# Side-chain replacements in a minibinder against a putative serine acetyltransferase

The target was a putative serine acetyltransferase from Enterococcus sp. 5H. The site was a helical surface of nonpolar and aromatic side chains interspersed with charged ones, mostly arginines.

Target sequence: MPLGASTNINESVVSRYVVAEYRFGNWVHTTCPSFIKRPLWAAYRILNLFTRLVTTCEVPATATIGPGLRLDHNGNGIVIHQEAVIGSNARIFHQVTLGVNSFAGNDNYGPPRLGNNVYIGAGAKLIGNITVGDNVRIGANAVVTRDIPSNSVAVGVPAVVRPIRDGE

Starting minibinder, 85 residues: GDEDIEDLAEELEELLQDDDIDPVEFLARVAKILEALIKVFEKFEETIDDPEVKEDIKLIIQAIQAQLQHVKRAYDRARRRRRRR

The binder's first helix lay along the target from R38 to F50, making salt bridges to R38 and R45. Its second helix met the target around F24, A43, I46 and L47, and its third reached the target's R16, Y17 and A20. All structures and outcomes here were computed, and none was measured in an assay. In each round, a script altered the running best, initially the starting design, and the variant was compared with it.

## Round 1: I33P

The I33P variant's predicted affinity for the target was roughly maintained. In the binder's second helix, proline touched target I46 just as isoleucine had. Proline usually strains a helix, so the tolerance was surprising, though the retained contact may partly explain it. The replacement was not kept.

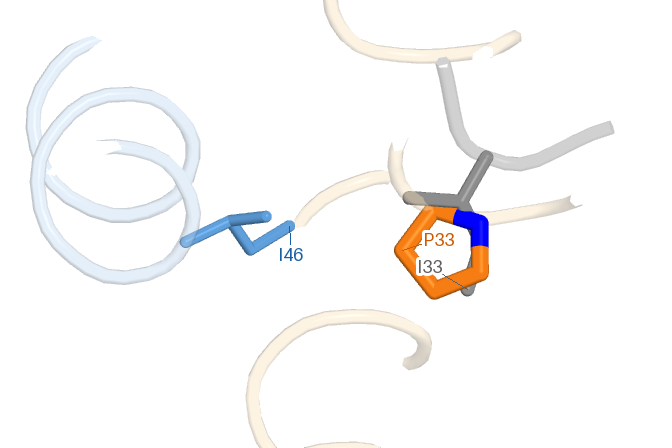
I33P is shown beside target I46, with the old side chain gray, the new one orange and the target blue. Here and below, any dashes link polar atoms that lie close in one sampled model; the text counts only contacts that most of the models share.

## Round 2: L34Y

The binder was altered by L34Y, and its modelled grip loosened. This second-helix position rested against target F50 before and after, but binder I60 lost its contact with target L47. The bulkier, more polar tyrosine may have disturbed nearby packing. Leucine stayed.

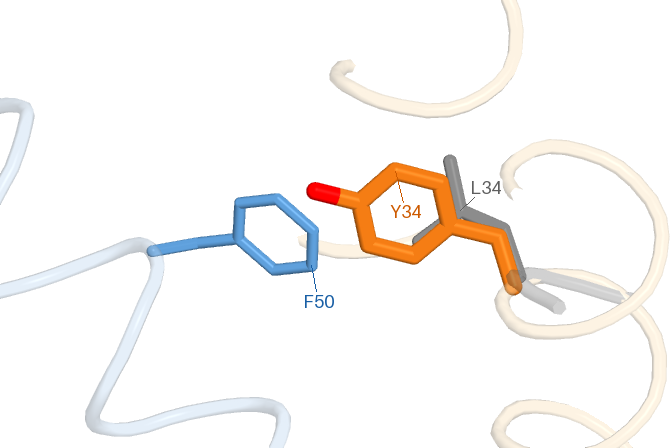
L34Y is shown with target F50.

## Round 3: E6D, L16G and I60N

E6D, L16G and I60N together probably made a much worse binder, according to the prediction. In the first helix, binder E6 had formed a salt bridge with target R38, while binder L16 had no consistent partner. In the third, I60 had nestled among target Y17, A20, F24 and L47.

The variant could not be placed reliably on the target. A shorter acid, a helix-weakening glycine or a polar amide in a greasy patch could each have been responsible. All were discarded.

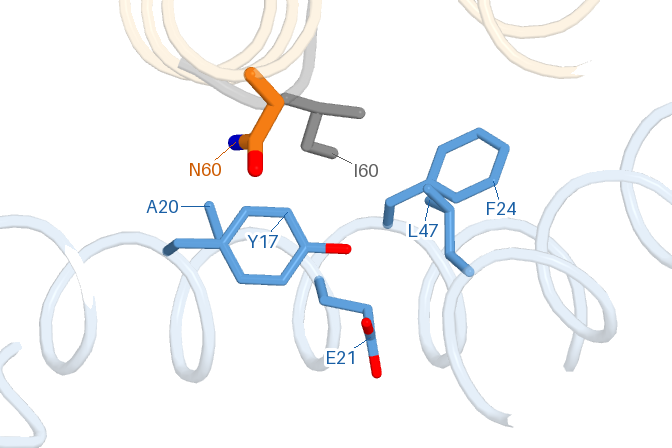
I60N is overlaid on the earlier pose, with target Y17, A20, E21, F24 and L47.

## Round 4: I60M

Put simply, I60M was predicted to make the binder stick less tightly. Isoleucine's contacts around target F24 and L47 gave way to an uncertain binding arrangement. Methionine is also hydrophobic, but longer and more flexible, which suggested that shape mattered here. Isoleucine was retained.

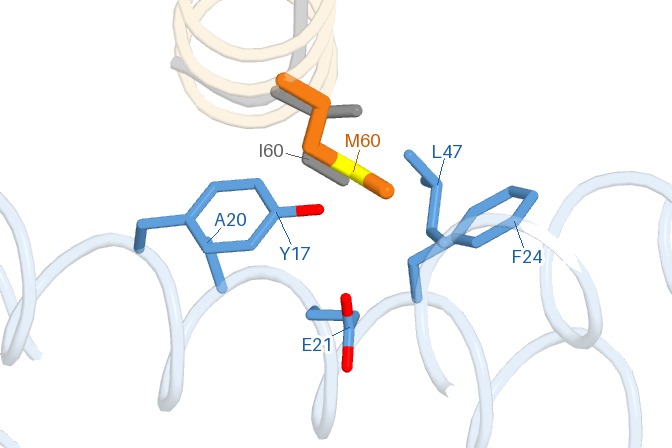
I60M is shown among target Y17, A20, E21, F24 and L47.

## Round 5: A63G

The A63G variant's computed affinity increased. Alanine in the binder's third helix had pressed against target Y17, whereas glycine only grazed it. Removing the methyl group may have given the ring enough room to outweigh glycine's usual cost to a helix. This variant became the running best.

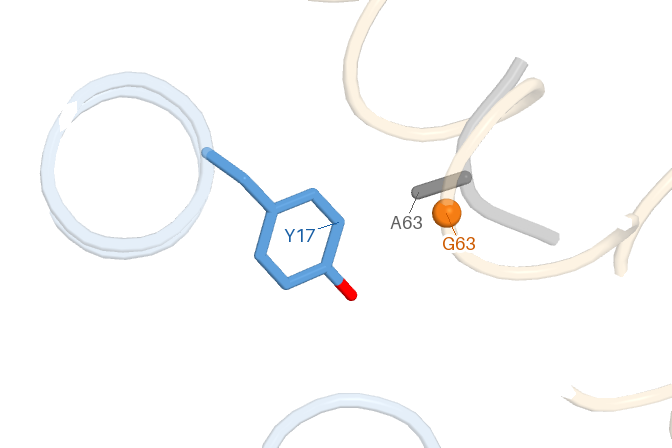
A63G is shown beside target Y17.

## Round 6: L16F

With L16F, the binder's predicted grip loosened. Leucine in the first helix had only brushed target L49, while phenylalanine lay against both L49 and L53 of the target. The added contact did not explain the decline, and the replacement was dropped.

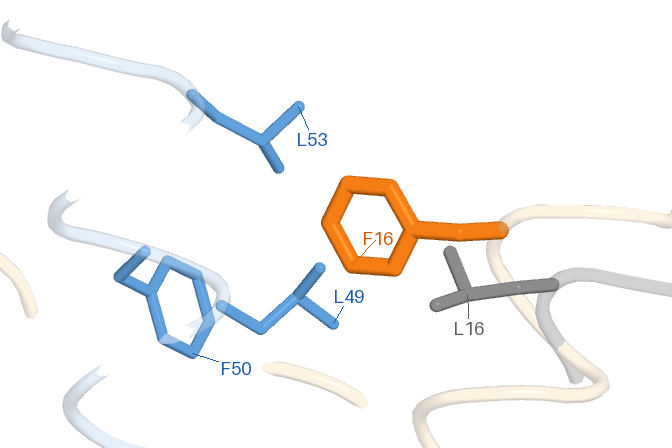
L16F is shown with target L49, F50 and L53.

## Round 7: I60K

The computed verdict on I60K was that it probably made a far worse binder. In the running best, I60 had contacted target Y17, A20 and L47, and with lysine no dependable placement emerged. Burying a charge against such a nonpolar surface is costly, which plausibly added to a mismatch in shape. Isoleucine stayed.

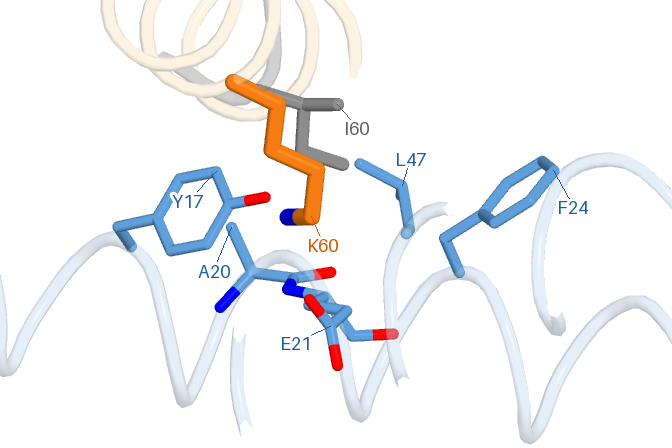
I60K is overlaid on the earlier pose, with target Y17, A20, E21, F24 and L47.

## Round 8: L34M, L59Q and I60V

In short, L34M, L59Q and I60V were expected to make the binder stick much less tightly. Binder L34 had met target F50, third-helix L59 had met target R16 and Y17, and its neighbour I60 had met target Y17, A20 and L47. The variant's position on the target was uncertain.

Valine's shorter reach may have mattered, given the sensitivity of position 60, but methionine's flexibility and glutamine's polarity were confounded with it. None was carried forward.

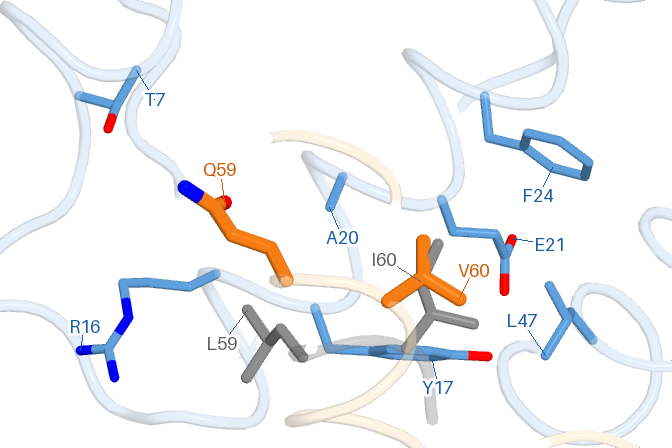
I60V and L59Q are shown with target residues including R16, Y17, A20, F24 and L47.

## Round 9: D56G

The D56G variant's predicted affinity decreased. Aspartate in the binder's third helix had leaned on target A20, which glycine scarcely reached. Lost packing or a floppier helix could have accounted for this, and aspartate was kept.

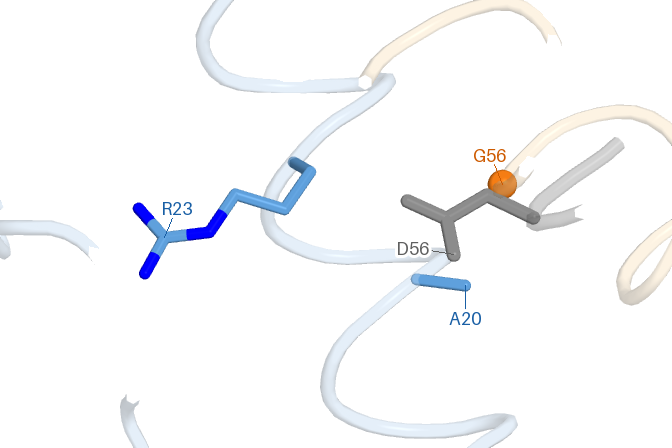
D56G is shown with target A20 and R23.

## Round 10: I5Y, A9V and L37V

The binder was altered by I5Y, A9V and L37V, and its modelled grip loosened greatly. First-helix I5 and A9 and second-helix L37 had converged on target I46, also covering its neighbours such as A42 and A43. No trustworthy arrangement was found afterwards.

Enlarging the first two side chains while shortening the third may have spoiled a close fit, although no single replacement could be blamed. The running best was unchanged.

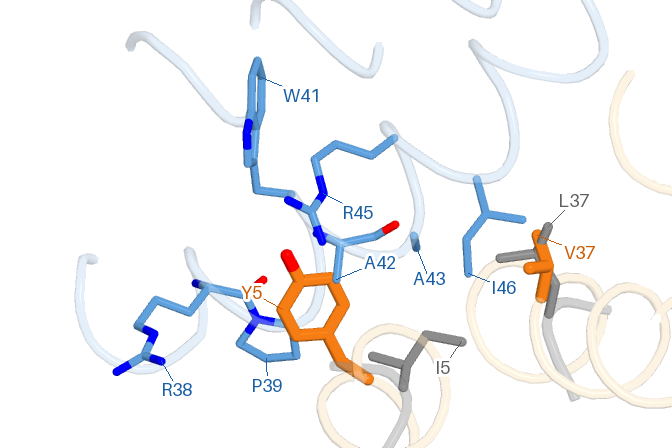
I5Y and L37V are overlaid on the earlier pose, with target residues including P39, A42, A43 and I46.

## Round 11: I64V

I64V probably made a far better binder, by the prediction. Isoleucine in the third helix had sat against target L47, while valine only skimmed target L47 and Y17. Elsewhere, binder L16 gained a contact with target L53.

Trimming one carbon may have let the helices settle more comfortably, much as the trim at neighbouring position 63 might have done. The variant, carrying A63G and I64V, became the running best.

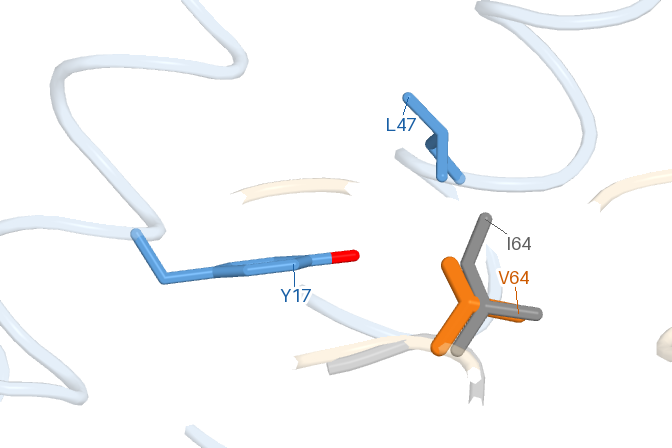
I64V is shown with target Y17 and L47.

## Round 12: A9M

Put simply, A9M was predicted to make the binder stick far less tightly. Alanine had fitted against target A42 and I46, and methionine kept only I46. Binder I5 lost target I46, and binder E6 lost its packing against target R38 and A42.

New contacts, including binder D2 with target P39 and binder I33 with target F50, did not compensate. The long side chain probably displaced the first helix, and it was rejected.

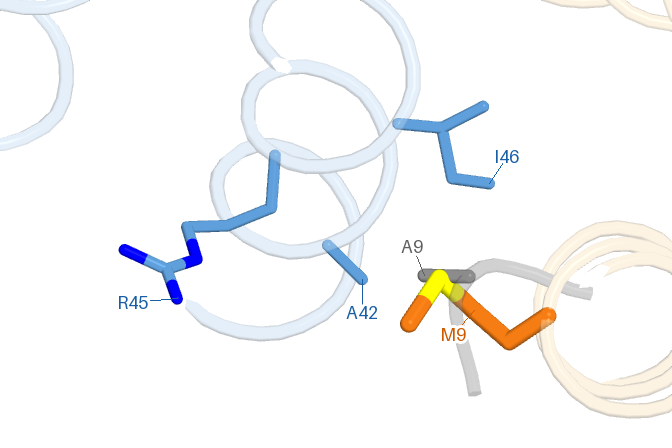
A9M is shown with target A42, R45 and I46.

## Round 13: F41I

The F41I variant's computed affinity fell sharply. Phenylalanine in the second helix had spanned target F24, A43 and L47, but isoleucine reached only L47. Binder F44 also left target F24 and W27 and met target I36, while binder I48 picked up target W27. The ring at position 41 apparently anchored this region across the target's helices, and it was retained.

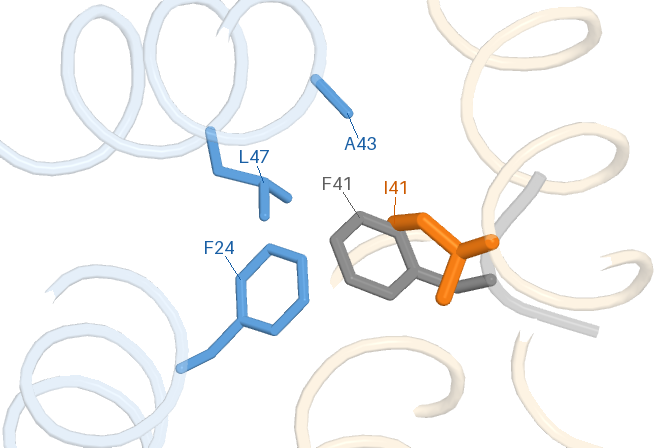
F41I is shown with target F24, A43 and L47.

## Round 14: I38L, V40F and V53L

With I38L, V40F and V53L, the binder's predicted grip tightened. In the second helix, position 38 had no lasting target contact either way. Binder V40 had just brushed target L40 and A43, whereas phenylalanine rested on both and on target P39.

In the third helix, the binder's new L53 reached target W27, where valine had lacked a regular partner. Binder D56 gained target R23, binder I57 gained target F24, and binder L59 traded target Y17 for A20. Broader hydrophobic coverage plausibly helped, but no replacement was tested alone. All three entered the running best.

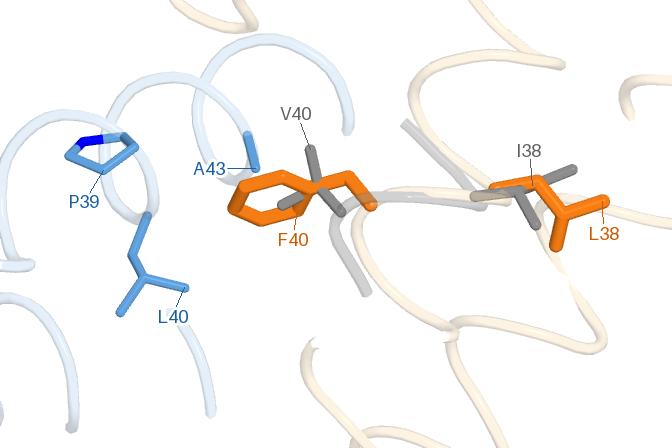
V40F and I38L are shown with target P39, L40 and A43.

## Round 15: L16F

On this background, the prediction marked L16F as probably a neutral change. Leucine already contacted target L49 and L53, and phenylalanine did the same. The replacement had been harmful in round 6, so its effect seemed to depend on the surrounding design. Leucine stayed.

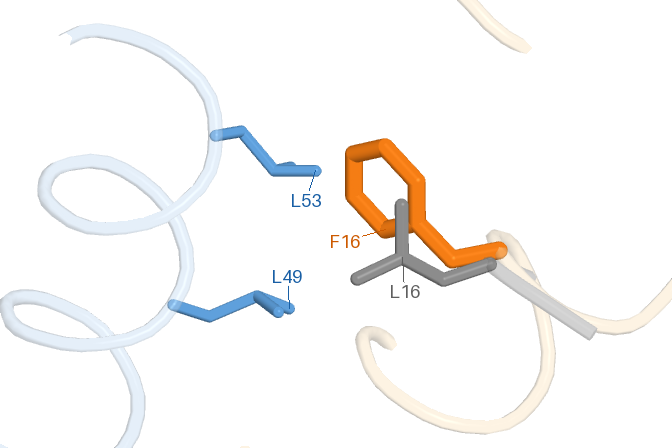
L16F is shown with target L49 and L53.

## The final design

The overall best came from round 14 and carried I38L, V40F, V53L, A63G and I64V. It was predicted to bind far better than the start, with a confidently modelled interface.

Final sequence: GDEDIEDLAEELEELLQDDDIDPVEFLARVAKILEALLKFFEKFEETIDDPELKEDIKLIIQGVQAQLQHVKRAYDRARRRRRRR

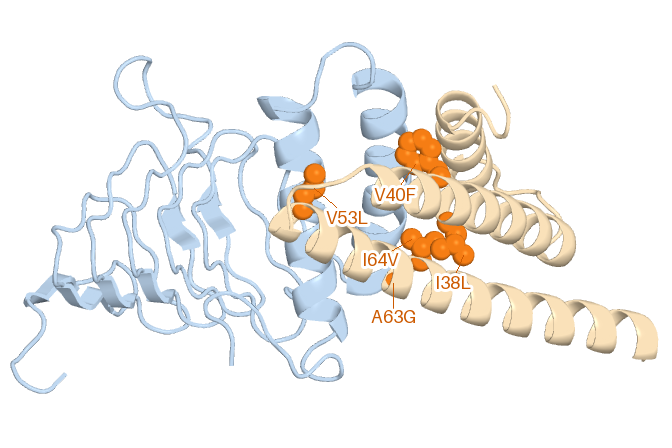
The final complex is shown with the target pale blue, the binder pale orange and the side chains that differ from the start as orange spheres.

## What this target wants from a binder

The predictions favored a closely fitted hydrophobic face. Its clearest requirements were the aromatic ring of binder F41 and the isoleucine at 60, both against target F24 and L47, and a small residue at binder position 9, opposite target A42 and I46. Binder I5, L12, L34, L37 and F44 completed the face, flanked by salt bridges from binder E6 and E13 to target R38 and R45, though most of these were never tested singly.

Smaller side chains were favored at binder positions 63 and 64, near target Y17 and L47. Larger hydrophobic ones at 40 and 53 were favored as a set with I38L. The predictions argued against methionine or lysine at binder position 60, bulk at 9, tyrosine at 34, glycine at 56 and loss of the ring at 41, and they found no benefit in phenylalanine at 16.